# A Nanobody on the Helical Face of an Hpt Domain, Substitution by Substitution

The target is an Hpt domain-containing protein from *Tranquillimonas rosea*, and the sequence shown may be one domain of it. Hpt domains relay phosphoryl groups in bacterial signaling. The binder is a nanobody, a single antibody domain that makes most of its contacts through three loops, CDR1 to CDR3.

Target sequence: MNRASSQAQFDGQVSAIRDQFLAGLPDRILEMEALCVALRRAPDRGRIDQLGMHLHKIAGIAGSLGYARLGETARRADATVSQAPAEASAAALWHEIEAQVEQCLDDMEDALDALDRSA

Starting nanobody sequence: QVQLVESGGALVQPGGSLRLSCAASGFTISRKAVRWYRQAPGKEREWVAGMMGFTGSTSYEDSVKGRFTISRDDARNTVYLQMNSLKPEDTAVYYCNVGRESGYWGQGTQVTVSS

Co-folded model of the target and the binder:
């Protein structure tokens, strides 16, 4: 097996995964922003869990694509949500993760802005 | 220079309709997430709706779902907010935005819903 050929295939797969991640960011940002607006008005566990699903997906891939801060921030917020007991106060959970979710949103927007400048 | 200019605000009666415009210059609006915010007197600015460029994906704050529709005209580099079934609590200055809070904002357009 040719090592140079295997490396080229791996690099192409990472690039394709990154492009797909970036293409999905616009929808992810808007969905998460809508959840944040609703949570600021009235924290509820269902919407926190929906944010958690977004955070989990971001945490699973962003770091390996070169978005280290986004990945780490998402990981910490995801851990808070996923480890919370079922009876945890929704208001307390939201208060704990709100700043981290906002940082993720800013970092995702920055990633889209960087893509526009490089095009 | 990035610039956003809102227009279309007016005084309307409850139940009425308005269409707001956000004309963009200095960038291609279909490449950005464009958001509408509103600010009533004495209150914090609040997010209302957003649209992503290429896909046209939209999202709405709960109190405006079914009443407000965001759309885009790429040829005019403009985003619209169609507002139907207007209520007095919709009274506010409406702003469009790109780049989230630290990004670019227009000057705003006043919507007043009063009998």
């Amino acid at each position: 097996m040719n090592r140079a050929s295997s490396q080229a295939q791996f690099d192409g797969q990472v690039s394709a995964i990154r492009d797909q991640f970036l293409a999905g960011l616009p929808d992810r940002i808007l969905e998460m922003e809508a959840l944040c607006v609703a949570l600021r008005r009235a924290p509820d566990r269902g919407r926190i869990d929906q944010l958690g699903m977004h955070l989990h997906k971001i945490a699973g891939i962003a770091g390996s694509l070169g978005y280290a801060r986004l990945g780490e921030t998402a990981r910490r917020a995801d851990a808070t949500v996923s480890q919370a007991p079922a009876e945890a106060s929704a208001a307390a959970l939201w208060h704990e993760i709100e700043a981290q979710v906002e940082q993720c949103l800013d970092d995702m927007e920055d990633a889209l802005d960087a893509l526009d400048r490089s095009a | 220079q990035v610039q956003l200019v809102e227009s279309g605000g007016a005084l309307v009666q409850p139940g009425g309709s308005l269409r707001l415009s956000c004309a963009a210059s200095g960038f291609t609006i279909s490449r950005k997430a464009v958001r509408w915010y509103r600010q009533a007197p004495g209150k914090e600015r609040e997010w209302v709706a957003g649209m992503m460029g290429f896909t046209g994906s939209t999202s709405y704050e709960d109190s405006v779902k079914g009443r407000f529709t965001i759309s885009r005209d790429d040829a005019r580099n403009t985003v619209y907010l169609q507002m139907n079934s207007l209520k007095p609590e919709d009274t506010a200055v409406y702003y469009c935005n790109v780049g989230r809070e630290s990004g670019y904002w227009g000057q705003g357009t006043q919507v007043t819903v009063s009998s």

Residues are numbered sequentially along each chain as shown. Every structure and every outcome described here was computed; nothing was measured in a laboratory.

## The site and the starting interface

The nanobody sat against a mostly helical surface of the target with three kinds of neighborhood. One was acidic, with Glu33, Glu102, Asp106, Glu109, Asp113 and Asp116. One was apolar, with Pro26, Leu30, Ala34 and Val37. The third was basic, with Arg41 and Arg47.

The starting binder matched this pattern. In CDR1, its Arg35 formed salt bridges with target Glu33 and Glu109, its Lys32 did the same with Asp113 and Asp116, and its Arg31 lay against Asp116. In CDR3, its Arg100 paired with Glu33, Glu102 and Asp106. In CDR2, its Met52 rested on Pro26 and Leu30, its Ser57 hydrogen-bonded to Asp27, and its Ser59 touched Leu30. From the framework, its Trp47 covered Ala34 and Val37, while its Glu61 and Asp62 paired with Arg41 and Arg47.

Each trial below started from the best design so far, and a substitution was kept only if it improved on that design.

## Trial 1: G50L

The substitution replaced Gly50, in the binder's CDR2, with leucine. The glycine had made only slight contact with target Leu30.

G50L was computed to be unfavorable, and the best design so far was unchanged. No reliable pose emerged for the variant, so its contacts cannot be read. One possible reason is that the larger side chain did not fit in a place occupied by glycine.

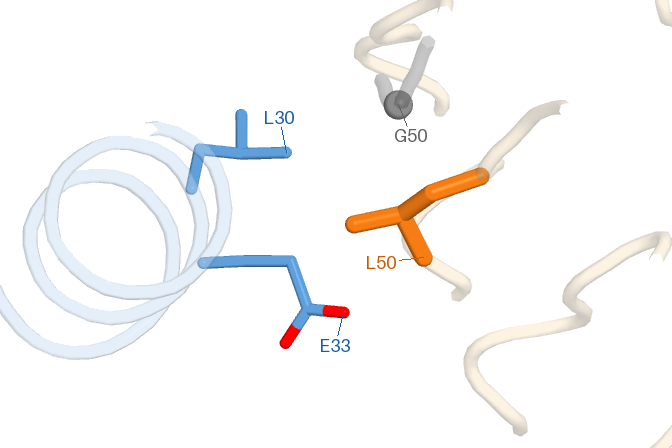
Close-up of G50L with target Leu30 and Glu33; the old side chain is gray, the new one orange and the target's residues blue. Here and below, any dashes link polar atoms that lie close in one sampled model; some don't hold up in repeat predictions, and the text doesn't count them.

## Trial 2: R35P

Arg35, in the binder's CDR1, became proline. The arginine had held salt bridges with target Glu33 and Glu109.

The variant was a far poorer predicted binder and was set aside. The model gave no trustworthy pose. Proline carries no charge, so the likely reason is that two target acids lost their positive partner.

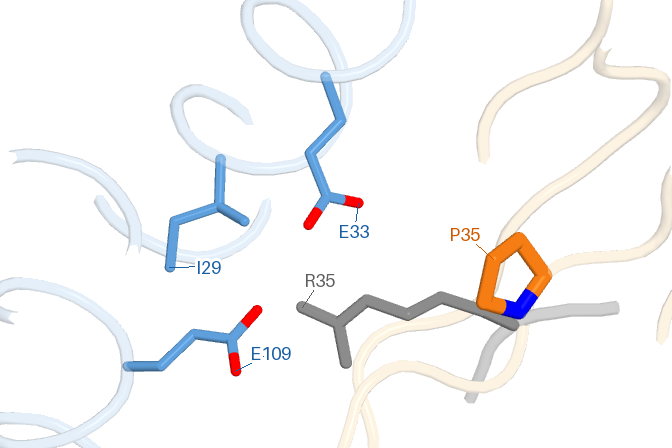
Close-up of R35P with target Ile29, Glu33 and Glu109.

## Trial 3: G99A

Gly99, in the binder's CDR3, became alanine, a gain of a single methyl group. The glycine had touched target Glu109 only lightly.

G99A was a poorer predicted binder, so the glycine stayed. The alanine kept the same light contact with Glu109, and the contacts do not explain the result.

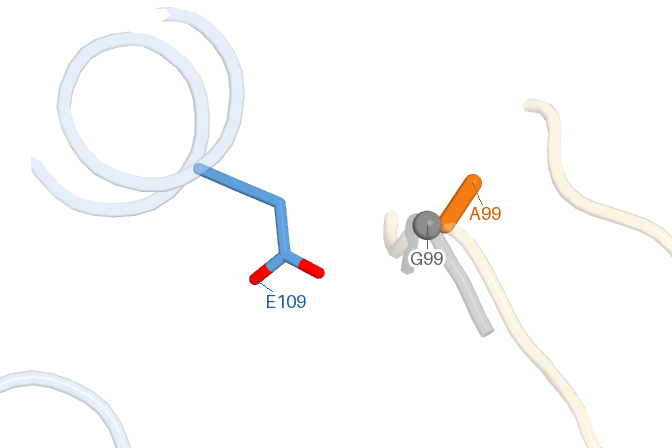
Close-up of G99A with target Glu109.

## Trial 4: R100V

The next substitution put valine in place of Arg100 in the binder's CDR3. This arginine had formed salt bridges with target Glu33, Glu102 and Asp106, and had also lain against Leu105, Asp106 and Glu109.

R100V was computed to be highly unfavorable and was not kept. Again there was no dependable pose. Valine is apolar and uncharged, so it could not replace the arginine's pairing with the acids, which probably accounts for much of the loss.

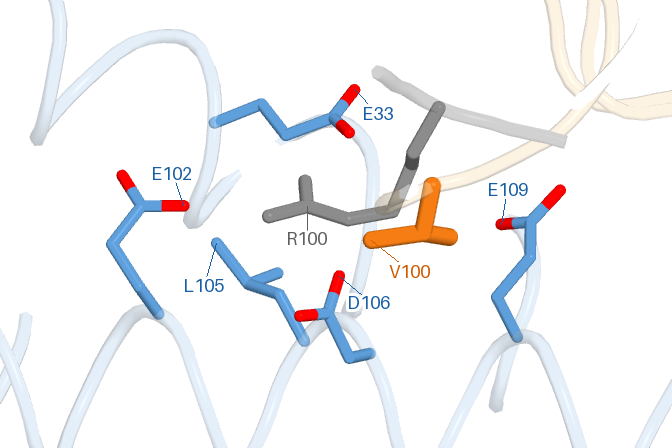
Close-up of R100V, laid onto the earlier design's pose, with target Glu33, Glu102, Leu105, Asp106 and Glu109.

## Trial 5: S57N

Ser57, in the binder's CDR2, became asparagine. The serine had made a hydrogen bond to target Asp27.

The substitution was computed to be essentially neutral, and with no gain to justify a change, serine remained. Asparagine also hydrogen-bonded to Asp27. Both side chains are polar, which probably explains the similar result.

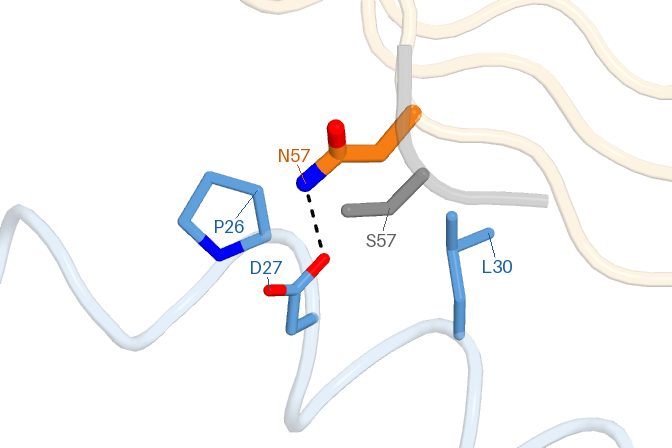
Close-up of S57N with target Pro26, Asp27 and Leu30.

## Trial 6: I29V

Ile29, in the binder's CDR1, became valine, which is smaller by one methylene group. The isoleucine had no steady contact with the target.

I29V was computed to be favorable and became the best design so far. Valine did not touch the target either, but contacts changed elsewhere: the binder's Arg35 now lay against target Glu33, and its Trp47 both hydrogen-bonded to Glu33 and rested on it. Any benefit must therefore have been indirect, and how the smaller side chain produced it is not clear.

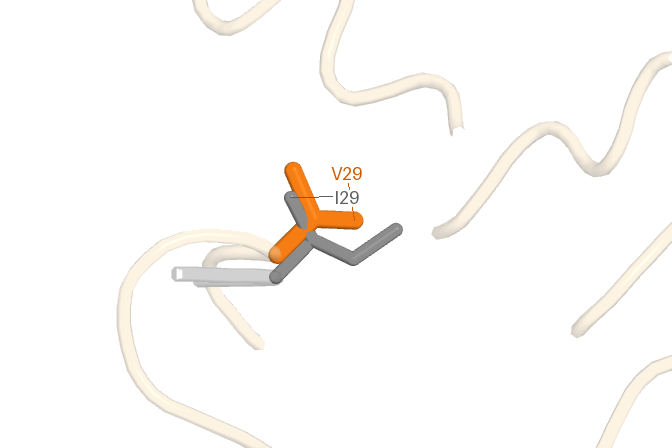
Close-up of I29V, with no target residue close enough to be drawn.

## Trial 7: G99Y

Gly99 in CDR3 was substituted again, this time with tyrosine, in the design carrying Val29. Here the glycine's backbone hydrogen-bonded to target Glu109.

G99Y was a poorer predicted binder and was dropped. The backbone hydrogen bond survived, and the tyrosine ring added contact with Glu109 and Asp113. The binder's Thr55 also gained a hydrogen bond to Asp27, and its Arg100 came up against Glu33. Against that, the binder's Lys32 lost its salt bridge with Asp113, and its Trp47 lost its contacts with Glu33. The bulky ring may have disturbed more than it added.

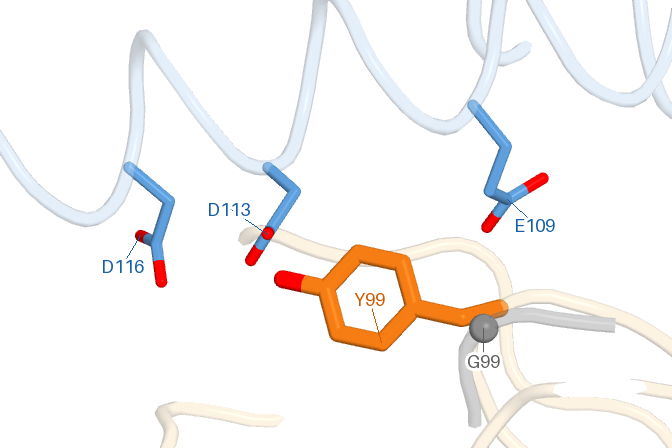
Close-up of G99Y with target Glu109, Asp113 and Asp116.

## Trial 8: R35A

Arg35 in CDR1 became alanine. In the best design so far, the arginine paired with target Glu33 and Glu109 and also lay against Glu33.

R35A was computed to be strongly unfavorable, so the arginine stayed. No reliable pose was found. As with proline, the positive charge was gone, and this again is the likeliest reason.

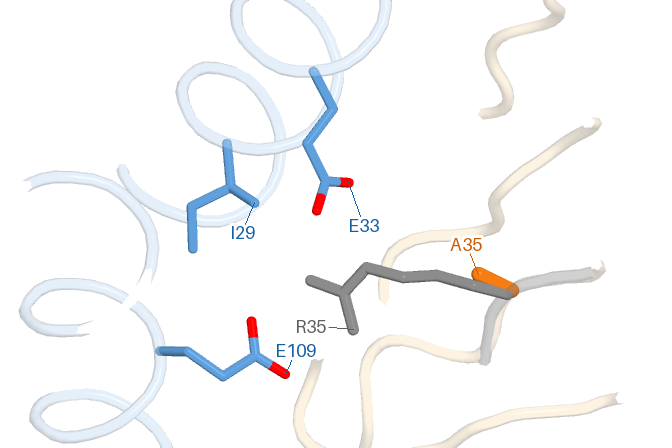
Close-up of R35A, laid onto the earlier design's pose, with target Ile29, Glu33 and Glu109.

## Trial 9: K32Y

Lys32, in the binder's CDR1, became tyrosine. The lysine had formed a salt bridge with target Asp113.

The result was a poorer predicted binder, and the lysine was retained. Tyrosine did engage the target, lying against Asp113 and Asp116 and hydrogen-bonding to Asp116, while the binder's Met52 picked up contact with Leu112. The binder's Trp47, however, lost its hydrogen bond to Glu33. A neutral ring probably suited this acidic patch less well than a positive charge.

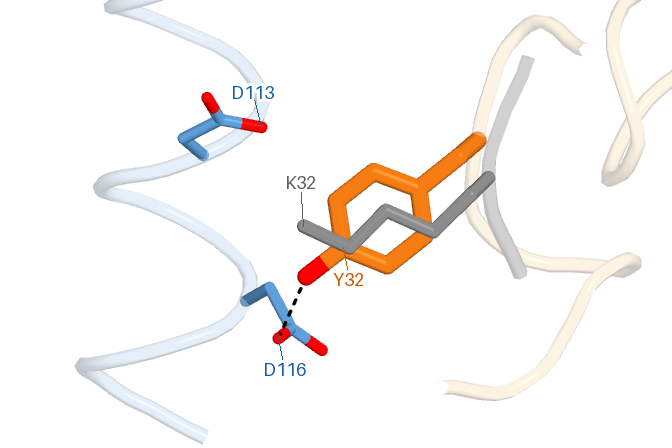
Close-up of K32Y with target Asp113 and Asp116.

## Trial 10: G99R

Gly99 in CDR3 was replaced with arginine. As before, the glycine offered a backbone hydrogen bond to target Glu109.

G99R was computed to be unfavorable and went no further. The arginine formed salt bridges with target Asp110 and Asp113, but the backbone hydrogen bond was gone. The binder's Trp47 lost its contacts with Glu33, and its Arg100 exchanged contact with Glu109 for contact with Glu33. The binder's Glu101 also ended up near Glu102, a like charge. The new salt bridges seem not to have made up for these changes.

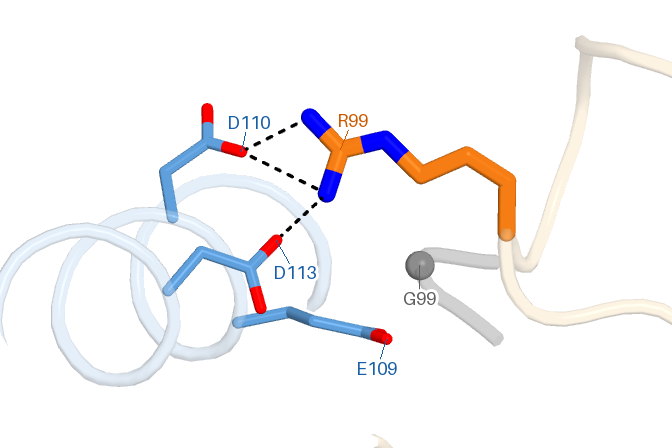
Close-up of G99R with target Glu109, Asp110 and Asp113.

## Trial 11: M52Y

Met52, in the binder's CDR2, became tyrosine. The methionine had rested on target Pro26, Ile29 and Leu30.

M52Y was a better predicted binder and became the best design so far, now with Val29 and Tyr52. Tyrosine kept all three apolar contacts, added Leu112, and hydrogen-bonded to Glu109. The side chain of the binder's Ser59 also gained a hydrogen bond to the backbone of Leu30. Tyrosine combines an aromatic ring with a polar hydroxyl, which plausibly suits a spot where apolar residues adjoin an acid.

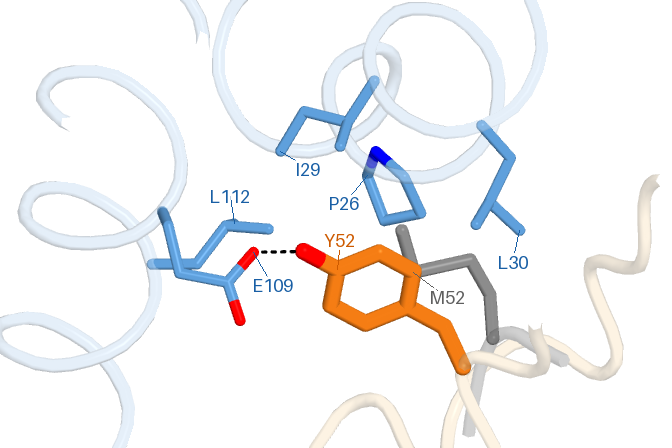
Close-up of M52Y with target Pro26, Ile29, Leu30, Glu109 and Leu112.

## Trial 12: G50Y

Gly50 in CDR2 became tyrosine. The glycine still made only slight contact with target Leu30.

G50Y was a far poorer predicted binder and was rejected. The tyrosine gained fuller contact with Leu30, yet the whole binder shifted, and its Trp47 lost its contacts with Glu33. The binder's Arg38 also moved away from Arg41, a like charge, but that did not rescue the variant. As with leucine, bulk at this position is the probable problem.

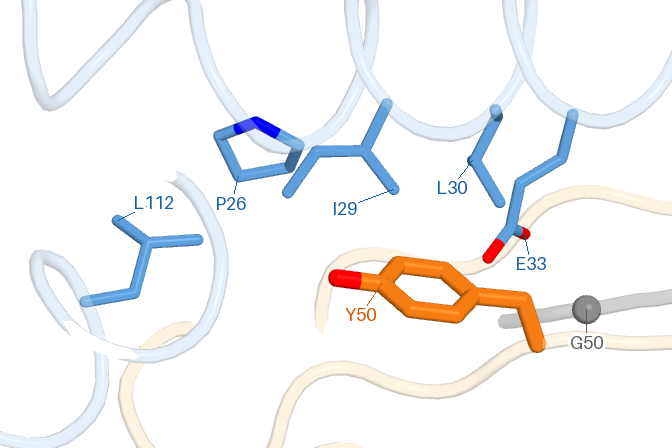
Close-up of G50Y with target Pro26, Ile29, Leu30, Glu33 and Leu112.

## Trial 13: S57A

Ser57 in CDR2 became alanine. The serine had hydrogen-bonded to target Asp27 and rested on Pro26.

S57A was computed to be highly unfavorable, and serine was kept. Alanine made only faint contact with Asp27 and Leu30. Its side chain cannot hydrogen-bond, so the lost link to Asp27 is a reasonable explanation.

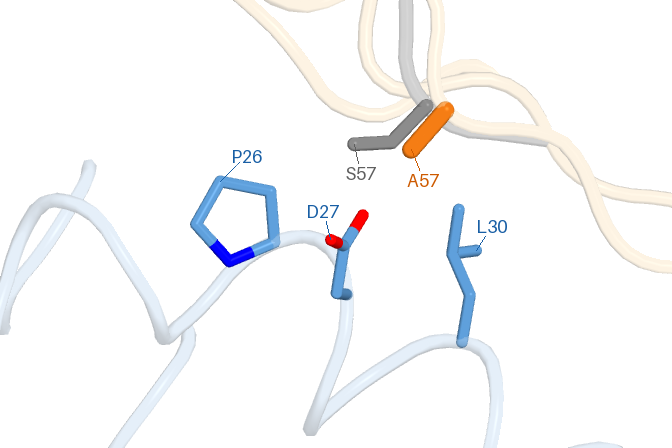
Close-up of S57A with target Pro26, Asp27 and Leu30.

## Trial 14: R35H

Arg35 in CDR1 became histidine. The arginine was still paired with target Glu33 and Glu109.

This variant, too, was a far poorer predicted binder, and the arginine stayed. Histidine hydrogen-bonded to Glu33 but had no contact with Glu109. The pose shifted, and the binder's Trp47 lost its contacts with Glu33. Histidine is shorter and often uncharged, so it was probably a weak substitute for arginine between two acids.

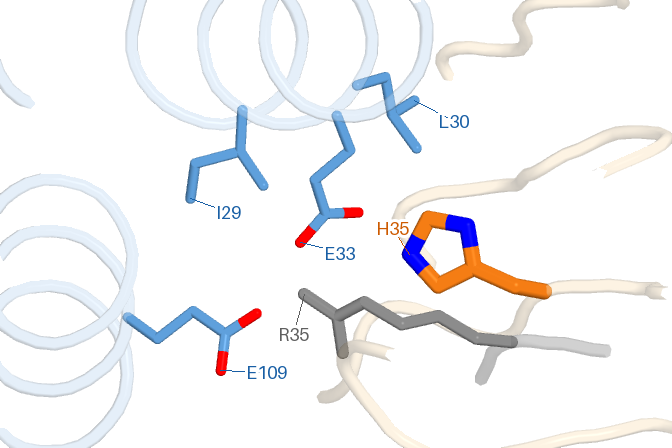
Close-up of R35H with target Ile29, Leu30, Glu33 and Glu109.

## Trial 15: T55F

Thr55, in the binder's CDR2, became phenylalanine. The threonine had lain against target Pro26.

T55F was computed to be very unfavorable and was discarded. Phenylalanine had no steady contact with the target, even though Pro26 is apolar. The larger ring may not have fitted there, but the loss of one contact hardly explains so large a drop.

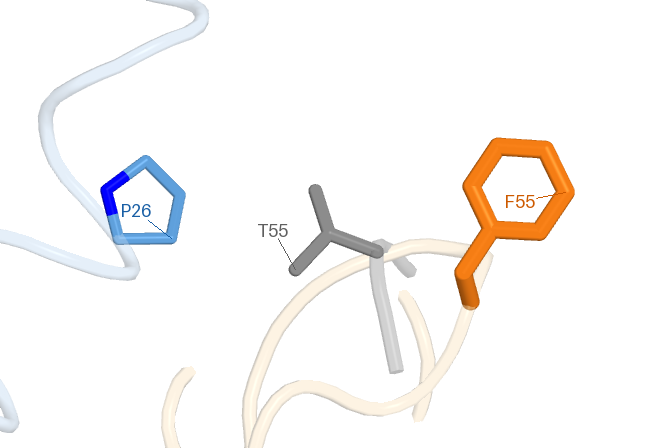
Close-up of T55F with target Pro26.

## Trial 16: A33G

Ala33, in the binder's CDR1, became glycine, which removed its methyl group. The alanine had only grazed target Glu109.

A33G was computed to be favorable and became the best design so far, joining Val29 and Tyr52. Glycine touched Glu109 just as lightly, while the binder's Tyr52 gained contact with that same residue. The smaller residue may have given the tyrosine more room, though this is only an inference.

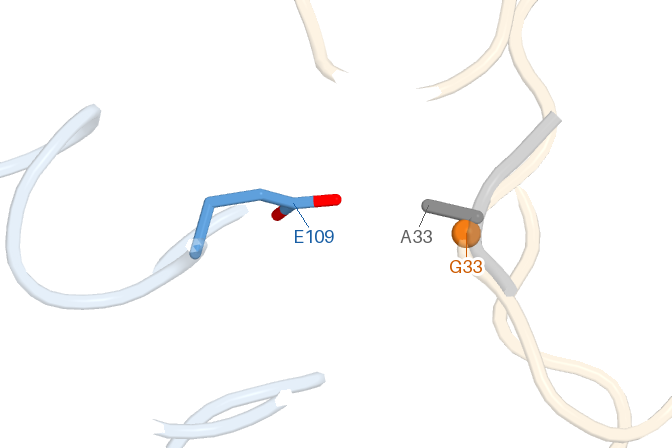
Close-up of A33G with target Glu109.

## Trial 17: S57K

Ser57 in CDR2 became lysine. The serine had hydrogen-bonded to target Asp27 and rested on Asp27 and Pro26.

S57K was a far poorer predicted binder and was not adopted. The binder took up a different pose, in which the lysine lay against Val37 and no longer met Asp27. The position probably could not accommodate so long a side chain in the original arrangement.

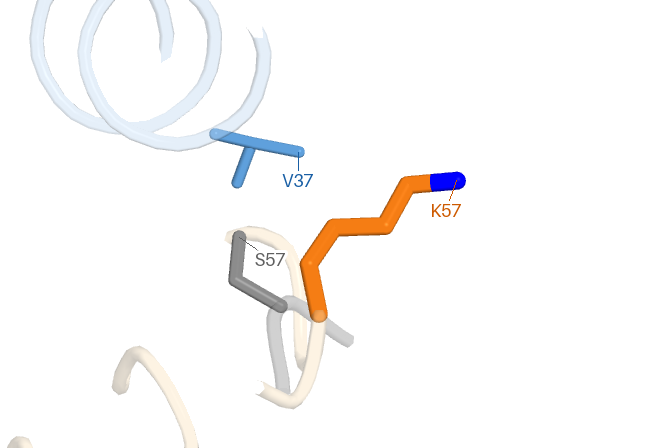
Close-up of S57K, with the old binder laid onto the new pose, showing target Val37.

## Trial 18: Y52M

The last substitution returned Tyr52 in CDR2 to methionine, now with Val29 and Gly33 present. The tyrosine had touched target Pro26, Ile29, Leu30, Glu109 and Leu112, and had hydrogen-bonded to Glu109.

Y52M was computed to be unfavorable, so tyrosine was kept. Methionine held on to Pro26, Ile29 and Leu30 but lost Leu112 and Glu109. The binder's Arg35 also lost its contact against Glu33, though not its salt bridges, and its Ser57 drew away from Pro26. Methionine has no hydroxyl with which to replace the hydrogen bond, a likely part of the cost.

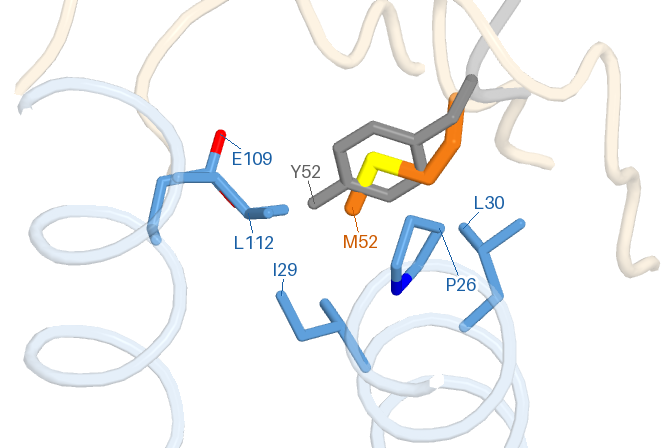
Close-up of Y52M with target Pro26, Ile29, Leu30, Glu109 and Leu112.

## The final design

The overall best design was the one reached with A33G. It carried three substitutions, I29V, M52Y and A33G, and was a far better predicted binder than the starting nanobody.

Final nanobody sequence: QVQLVESGGALVQPGGSLRLSCAASGFTVSRKGVRWYRQAPGKEREWVAGMYGFTGSTSYEDSVKGRFTISRDDARNTVYLQMNSLKPEDTAVYYCNVGRESGYWGQGTQVTVSS

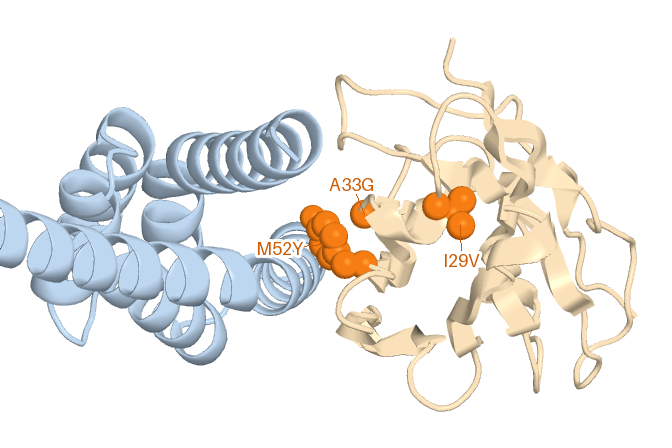
The whole final complex, with the target in pale blue, the binder in pale orange, and the side chains that differ from the start as orange spheres.

## What this target wants from a binder

The predictions favor positive charge facing the target's acidic patch. Binder position 35 gave the firmest lesson: proline, alanine and histidine all fared far worse than arginine beside target Glu33 and Glu109. Arginine at 100 and lysine at 32 also appear valuable, though each was tested against only one alternative.

Over the apolar patch of Pro26, Ile29 and Leu30, position 52 favored tyrosine, which also reached Leu112 and Glu109. That preference held in both directions, in two different backgrounds. Position 57 favored a compact polar side chain that can hydrogen-bond to Asp27: serine and asparagine were about equal, while alanine and lysine were much worse.

Some positions favored smallness. Glycine at 50 outdid leucine and tyrosine, and glycine at 99 outdid alanine, tyrosine and arginine, even when the replacements gained contacts. Threonine at 55 was much preferred to phenylalanine. Valine at 29 and glycine at 33 helped with little or no direct contact, so their benefit is harder to explain.

The things to avoid, then, are removing positive charge opposite the acids, placing bulk at 50, 55 or 99, and judging a substitution by its new contacts alone. The binder's Glu61 and Asp62, facing Arg41 and Arg47, look complementary in charge, but they were never varied, so their importance remains untested.